Student: The target is pseudoazurin from Alphaproteobacteria: MNYRKYIIGFLLATTMSGSAFAADHEVDMLNKGADGPMVFEPMLSKIAIGDTITFVPKDKGHNAETIKKLMPEGAEPFKSKMNETKTYAFEKPGVYLIRCTPHYSMGMVALVIVGDDTSNLQSIKDAKLPKPARERVDKALSQL

The starting antibody Fv is: VH: QVQLQESGPGLVKPSETLSLTCTVSGFSIDDQTWHWVRQAPGKGLEWLGVIHGDGNTSYNTPFTSRLTISVDTSKNQFSLKLSSVTAADTAVYYCARDEGNSLAHWGQGTLVTVSS VL: EIVLTQSPDFQSVTPKEKVTITCRASQSVYWLLHWYQQKPDQSPKLLIKHASTLESGIPSRFSGSGSGTDFTLTINSLEAEDAATYYCQQFLDLPITFGQGTKLEIK

In silico complex, binder last:
Amino acid sequence: MNYRKYIIGFLLATTMSGSAFAADHEVDMLNKGADGPMVFEPMLSKIAIGDTITFVPKDKGHNAETIKKLMPEGAEPFKSKMNETKTYAFEKPGVYLIRCTPHYSMGMVALVIVGDDTSNLQSIKDAKLPKPARERVDKALSQL
Amino acid sequence: QVQLQESGPGLVKPSETLSLTCTVSGFSIDDQTWHWVRQAPGKGLEWLGVIHGDGNTSYNTPFTSRLTISVDTSKNQFSLKLSSVTAADTAVYYCARDEGNSLAHWGQGTLVTVSS
Amino acid sequence: EIVLTQSPDFQSVTPKEKVTITCRASQSVYWLLHWYQQKPDQSPKLLIKHASTLESGIPSRFSGSGSGTDFTLTINSLEAEDAATYYCQQFLDLPITFGQGTKLEIK
């Protein structure tokens, strides 16, 4: 008794690892915003590892830079030129405090939280910042 | 009470490096912003550069090739080096603390004379 | 670079007079303009910050006004100790710049 043989094709299931495309987030640099003079908007960005932020000078006189000791260990530092629209990737998880170079003492800072590892958050909480910056950071942290 | 005090040699020979230190007392240098300003005899104020407590600097354009500003947080000090000096660099040199983009605290200044 | 031009360069004044010094910026500096007093052989002293805010410990006869490009320092009822050179300074942007100075002498 002959019965029909089916050829079972070998289905090579390539797992398409979902390469989530890195998302880009815009942070505007303003002479005046919702929180007063000399601001990044949004002040707080929560982003995925490998996402980018584009810093956009909506007003002249601004840049964006990392602050040594107020970023994850091993993270790549950056400092944009004045008035430059510039995109940066955030590859190291943790908390970053970003400042505008000339307006740091006026409180022009942004808080970037990358991924889920916030082990360096306490260094941001303990930092001796200019008073307007301390106030803005504490406000942003209270919204978490 | 915040106090700033400049120190260093008052006489420097032409072509050599001018080196000054600002010692900060009554306040931590960390996470704050510090400036060097100079004044040639009988002249106005000239901004040289700024350093943040993390070591990041910005310099006035004429000085970018000759000026180095650095911070030593363990000594609560920041420093200025100006290379290849000439008589035009004779001035009183001031250190100052930035507060709200104003220079709220100044050292008493130190005269540096560039002469053979 | 933002240029600050003060007027006058020099003024001879009598005690108890009202004195006005102006500072004009080459572009808007908003309110980020400060005034300093410098007496002979002394370091500059901050008088007015952010155009109009009197620094702690400065006598109330000093006042500042203006925004944008035009700023004024006023000394209401001048005292002999106010003989000094006065500087405006902007910090909207780097480099920081100062006005050329206004020297006040007592007559």

Tutor: Every structure and binding outcome here is predicted, not measured.

Student: Numbering sequentially along each chain, with H: for heavy and L: for light, would ordering H:Asp54Glu give me a better binder?

Tutor: No, it is predicted to be worse. In CDR-H2, H:Asp54 forms a salt bridge with target Arg99, rests against Ile67 and Lys68, and hydrogen-bonds to the Lys68 backbone. The glutamate variant has no reliable pose. Since the charge is unchanged, the extra length probably spoils the fit.

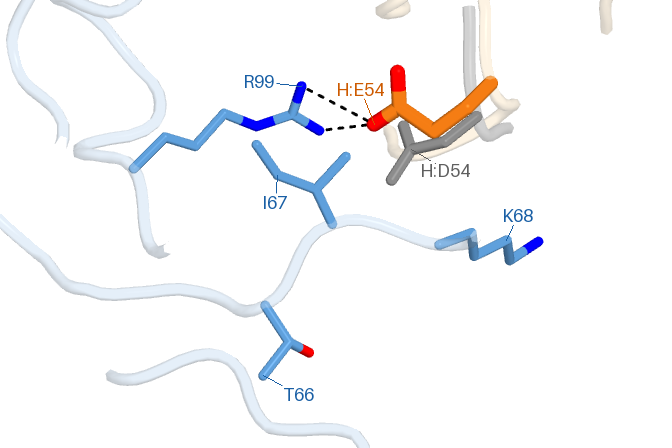
H:Asp54Glu, with the old side chain gray, the new one orange, and target Ile67, Lys68 and Arg99 blue. Dashes in these pictures mark polar contacts in a single prediction; the text follows the consensus of the predictions, so the two can differ.

Student: Is the effect of H:Asp31Val on affinity positive, negative or null?

Tutor: About null, as modelled. This CDR-H1 aspartate touches target Lys128 and hydrogen-bonds to its backbone. Valine keeps the packing and instead bonds to target Tyr104 through its own backbone, apparently an even trade. The working design keeps aspartate.

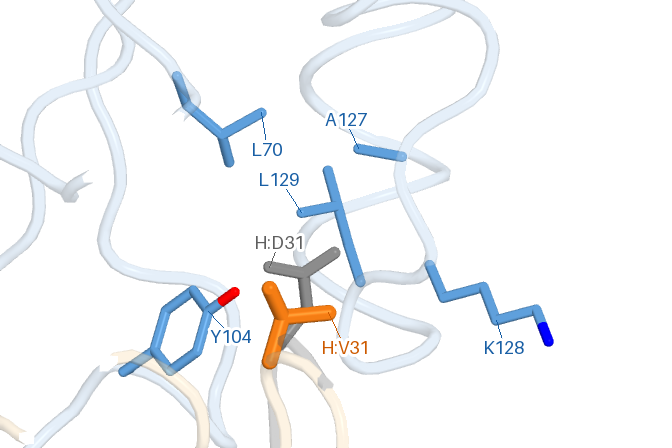
H:Asp31Val beside target Tyr104 and Lys128.

Student: Would one anticipate L:Leu32Ile binding less well than the working design?

Tutor: No, comparable binding is anticipated. Both isomers lie against target Met38 and Met106, so either hydrophobic shape seems to serve at this CDR-L1 position. Leucine stays.

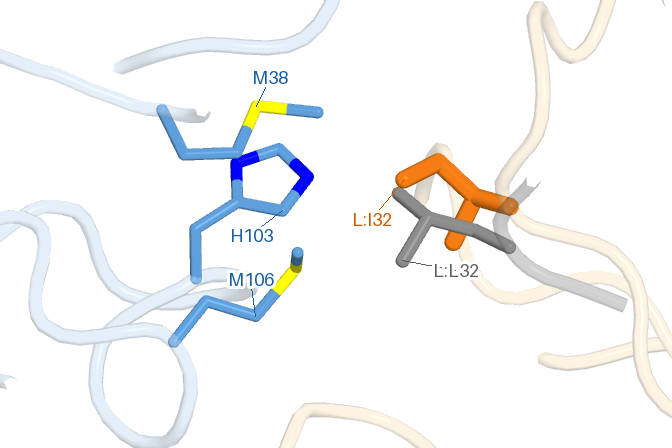
L:Leu32Ile with target Met38, His103 and Met106.

Student: Verdict on H:Ser28Met?

Tutor: Neutral in the prediction, and not carried forward. This CDR-H1 serine only grazes target Lys128, and the longer methionine does no more.

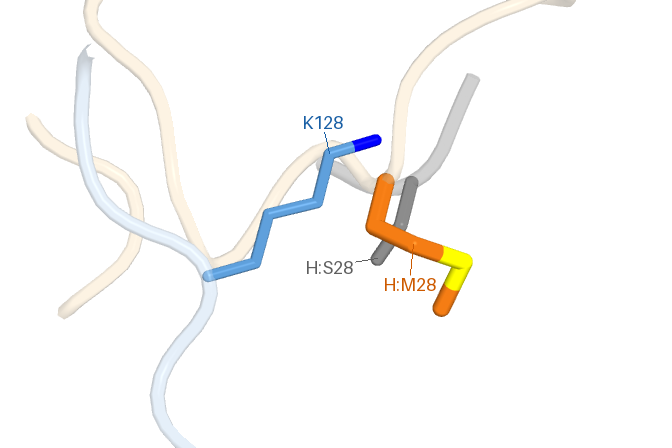
H:Ser28Met near target Lys128.

Student: Would H:Asp98Ala give me a better binder than I have now?

Tutor: No, a far worse one is predicted. In CDR-H3, H:Asp98 hydrogen-bonds to target Ser105. Alanine's methyl group cannot do that, and the complex is no longer modelled with confidence, suggesting that the carboxylate is an anchor.

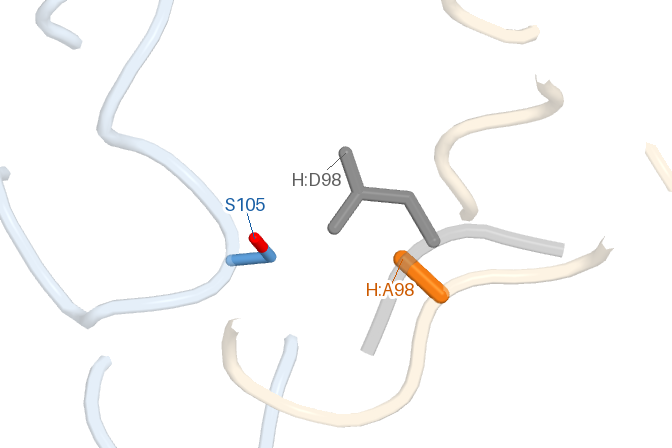
H:Asp98Ala with target Ser105.

Student: How does H:Asp54Arg affect affinity: positively, negatively or not at all?

Tutor: The computed effect is strongly negative. A long, positive side chain replaces the salt-bridge partner of target Arg99, close to target Lys68, and no dependable pose emerges. Charge repulsion added to excess length could explain why it fares worse than glutamate.

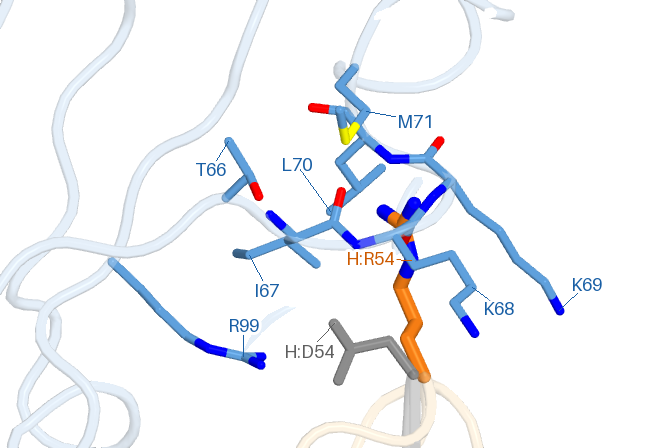
H:Asp54Arg laid onto the earlier design's pose, with target Ile67, Lys68 and Arg99.

Student: Should I expect weaker binding from H:Asn101His?

Tutor: Yes, much weaker binding is expected. This CDR-H3 asparagine hydrogen-bonds to target Ser105 and the Pro102 backbone while nestling against His103 and Met106. With histidine, the antibody's placement becomes uncertain, perhaps because the ring is too bulky.

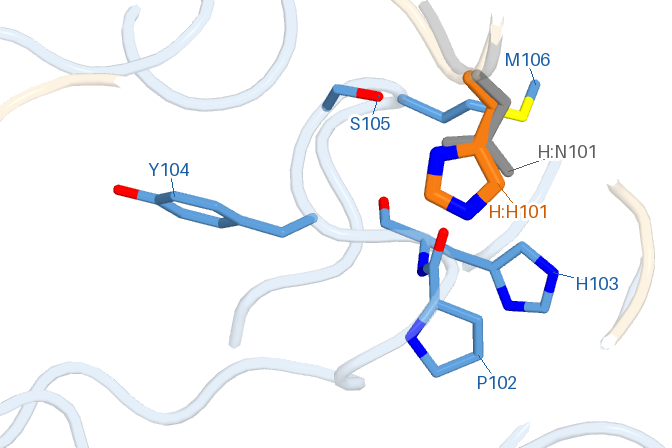
H:Asn101His laid onto the earlier design's pose, with target Pro102, His103, Ser105 and Met106.

Student: What is the verdict on H:Gln32Tyr?

Tutor: Predicted to be detrimental. The CDR-H1 glutamine just brushes target Leu129 and Pro130. Tyrosine finds no consistent contact, and neighbouring H:Asp31 loses its hydrogen bond to the target Lys128 backbone. The ring may disturb the loop while offering nothing in return.

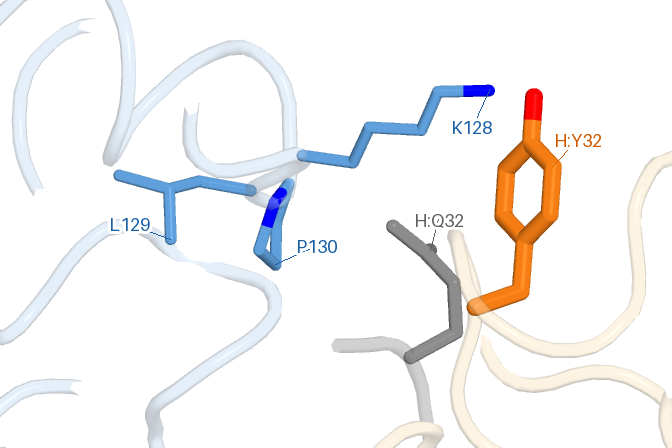
H:Gln32Tyr near target Lys128, Leu129 and Pro130.

Student: Would ordering H:Thr57Pro get me a better binder?

Tutor: Yes, it is predicted to be far better, and it enters the working design. Both residues hydrogen-bond to target Lys79 through their backbone. Elsewhere, L:Trp31 gains contact with target Asn31, while H:Asn101 loses its packing against target His103 and its side-chain bond to Ser105. These shifts do not explain so large a gain, though proline may stiffen CDR-H2 in a suitable shape.

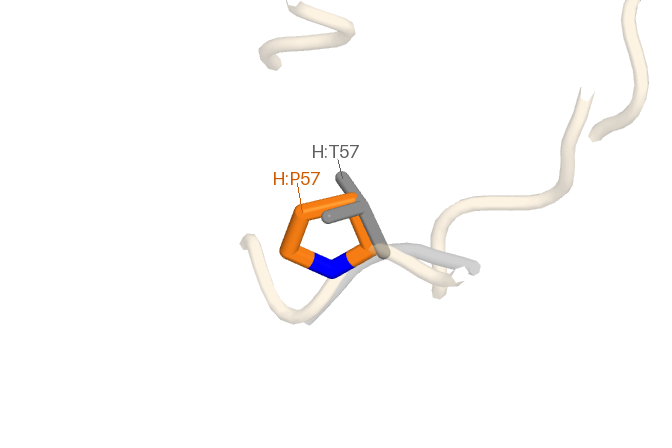
H:Thr57Pro, with no target residue close enough to be drawn.

Student: With that proline in place, is H:Asn101Val positive, negative or null for affinity?

Tutor: Essentially null, by prediction. Valine preserves the backbone bond to target Ser105 and the Met106 contact, and adds packing against His103, while L:Trp31 loses touch with target Asn31 and Met38. In this background, compactness seems to matter more than polarity. Asparagine stays.

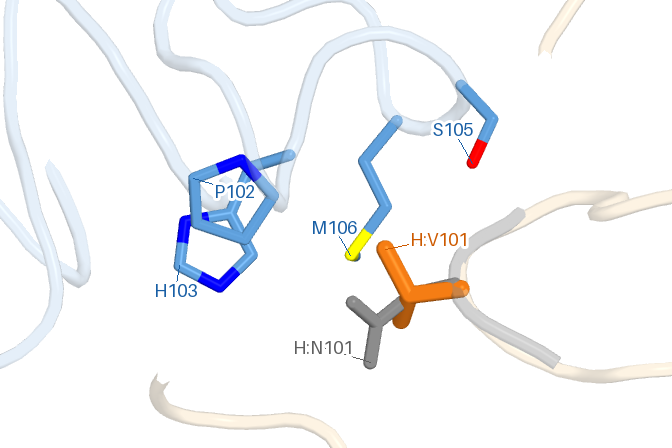
H:Asn101Val among target Pro102, His103, Ser105 and Met106.

Student: Would one anticipate L:Trp31Tyr weakening binding?

Tutor: No, one would anticipate far better binding, and this substitution is carried forward. The CDR-L1 tryptophan lies against target Asn31, Pro37 and Met38, whereas tyrosine only skims Pro37 and Met106. However, L:Tyr30 now reaches target Met38, and L:Leu94 meets target Met82 and Thr101. The smaller ring may let the light chain settle more snugly.

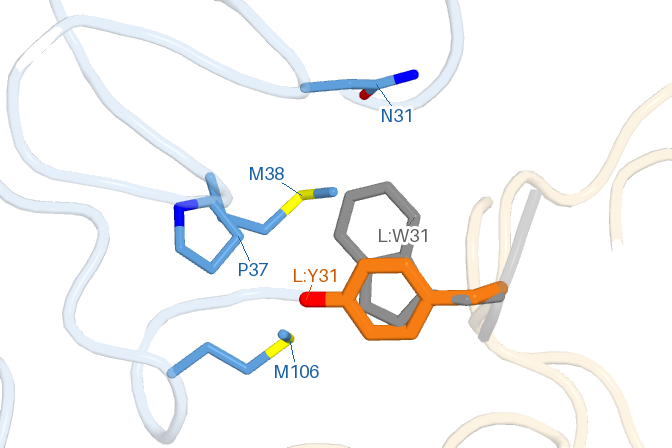
L:Trp31Tyr with target Asn31, Pro37, Met38 and Met106.

Student: Your verdict on the next step, H:Asn101Phe?

Tutor: Severely detrimental, as computed. Asparagine sits against target Met106 with its backbone bonded to Ser105, but the phenylalanine variant cannot be placed reliably. Together with histidine and valine, this suggests room for a compact side chain but not an aromatic ring.

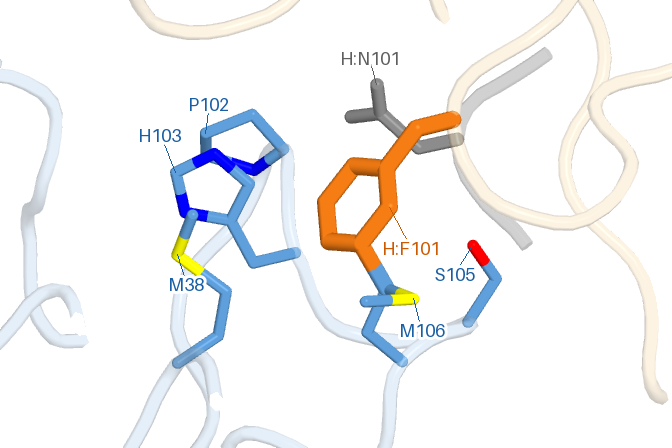
H:Asn101Phe with target Met38, His103, Ser105 and Met106.

Student: Would L:Leu92Lys improve on the binder I have now?

Tutor: No, an equivalent binder is predicted. Either residue bonds to target His103 through the CDR-L3 backbone. Lysine adds hydrogen bonds to target Asn31 and the Lys60 backbone, but those from the L:Phe91 backbone to target His103 and from L:Asp93 to target Asn83 disappear. Gains and losses appear to cancel, and leucine remains.

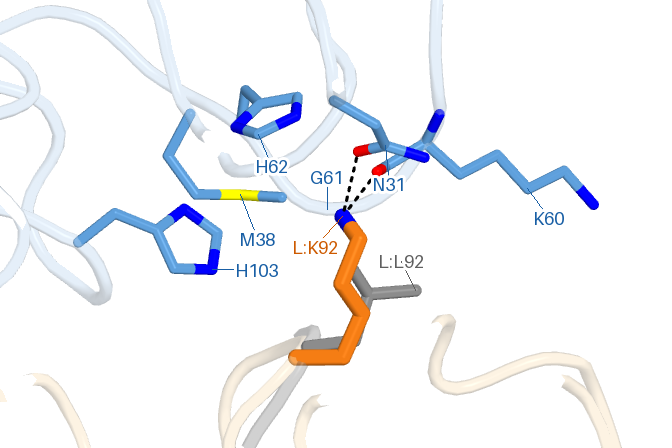
L:Leu92Lys with target Asn31, Lys60 and His103.

Student: Is the effect of H:Asn56Phe positive, negative or null?

Tutor: Strongly negative for predicted affinity. This CDR-H2 asparagine hydrogen-bonds to target Glu65 and Lys79, while phenylalanine retains only packing against Lys79. Nearby, H:His52 loses its bond to target Arg99 and its contact with Thr101, and H:Asp54 loses its bond to the target Lys68 backbone. A large nonpolar ring probably disrupts this whole polar network.

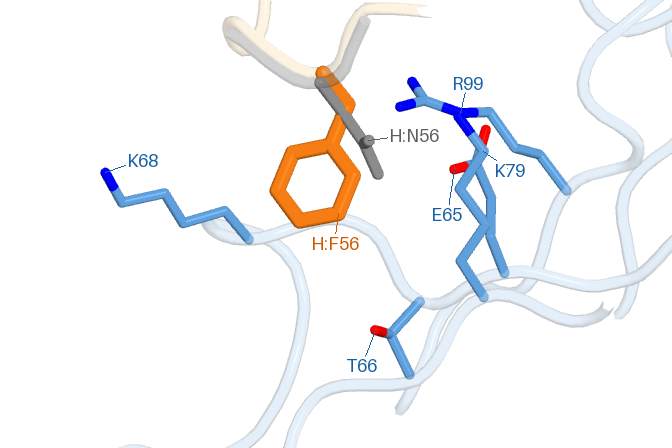
H:Asn56Phe with target Glu65, Lys68, Lys79 and Arg99.

Student: Would you expect H:Asp98Arg to bind less well than the working design?

Tutor: Yes, far weaker binding is expected. The carboxylate that bonds to target Ser105 is gone, and no trustworthy pose remains. Since small alanine also fares badly, losing aspartate is a likelier common cause than crowding.

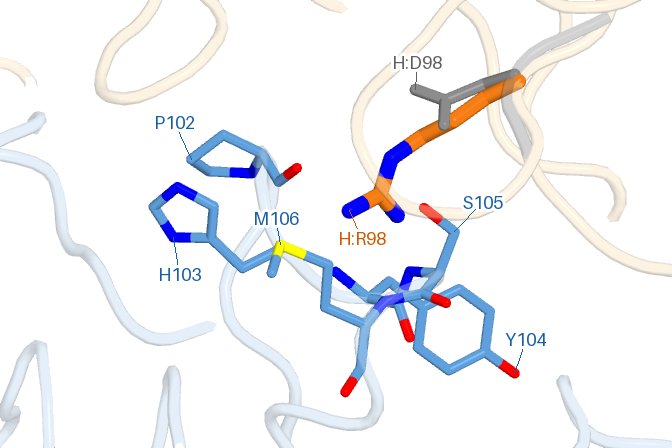
H:Asp98Arg laid onto the earlier design's pose, with target Tyr104, Ser105 and Met106.

Student: Which design ranks highest overall?

Tutor: The one carrying H:Thr57Pro and L:Trp31Tyr. Its interface is confidently modelled, and it is predicted to bind far better than the start: VH: QVQLQESGPGLVKPSETLSLTCTVSGFSIDDQTWHWVRQAPGKGLEWLGVIHGDGNPSYNTPFTSRLTISVDTSKNQFSLKLSSVTAADTAVYYCARDEGNSLAHWGQGTLVTVSS VL: EIVLTQSPDFQSVTPKEKVTITCRASQSVYYLLHWYQQKPDQSPKLLIKHASTLESGIPSRFSGSGSGTDFTLTINSLEAEDAATYYCQQFLDLPITFGQGTKLEIK

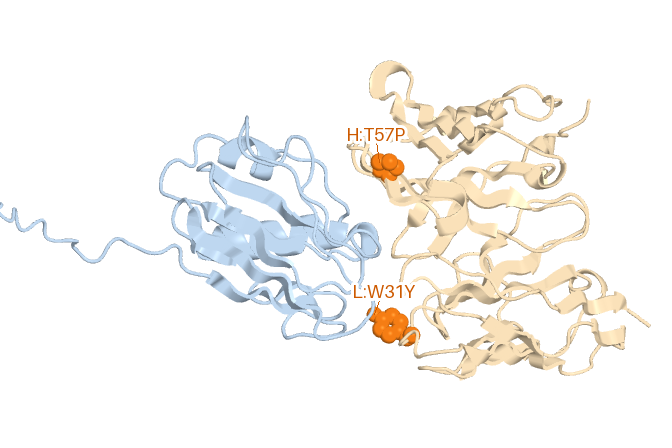
The final complex, with the target pale blue, the binder pale orange, and side chains that differ from the start as orange spheres.

Student: So what does this target want from a binder?

Tutor: The predictions favor short polar side chains where CDR-H2 meets the target's charges: H:Asp54 facing Arg99, with H:His52 alongside, and H:Asn56 facing Glu65 and Lys79. At target Ser105 they favor H:Asp98 and a compact residue, asparagine or valine, at H:101. Target Met38 and Met106 accept leucine or isoleucine at L:32, while the CDR-L3 backbone engages target His103.

They also favor proline at H:57 and tyrosine over tryptophan at L:31, probably for overall fit rather than direct contact. The substitutions at H:28, H:31 and L:92 make little predicted difference. The changes to avoid are lengthening H:Asp54 or reversing its charge, removing the H:Asp98 carboxylate, and placing aromatic rings at H:32, H:56 or H:101.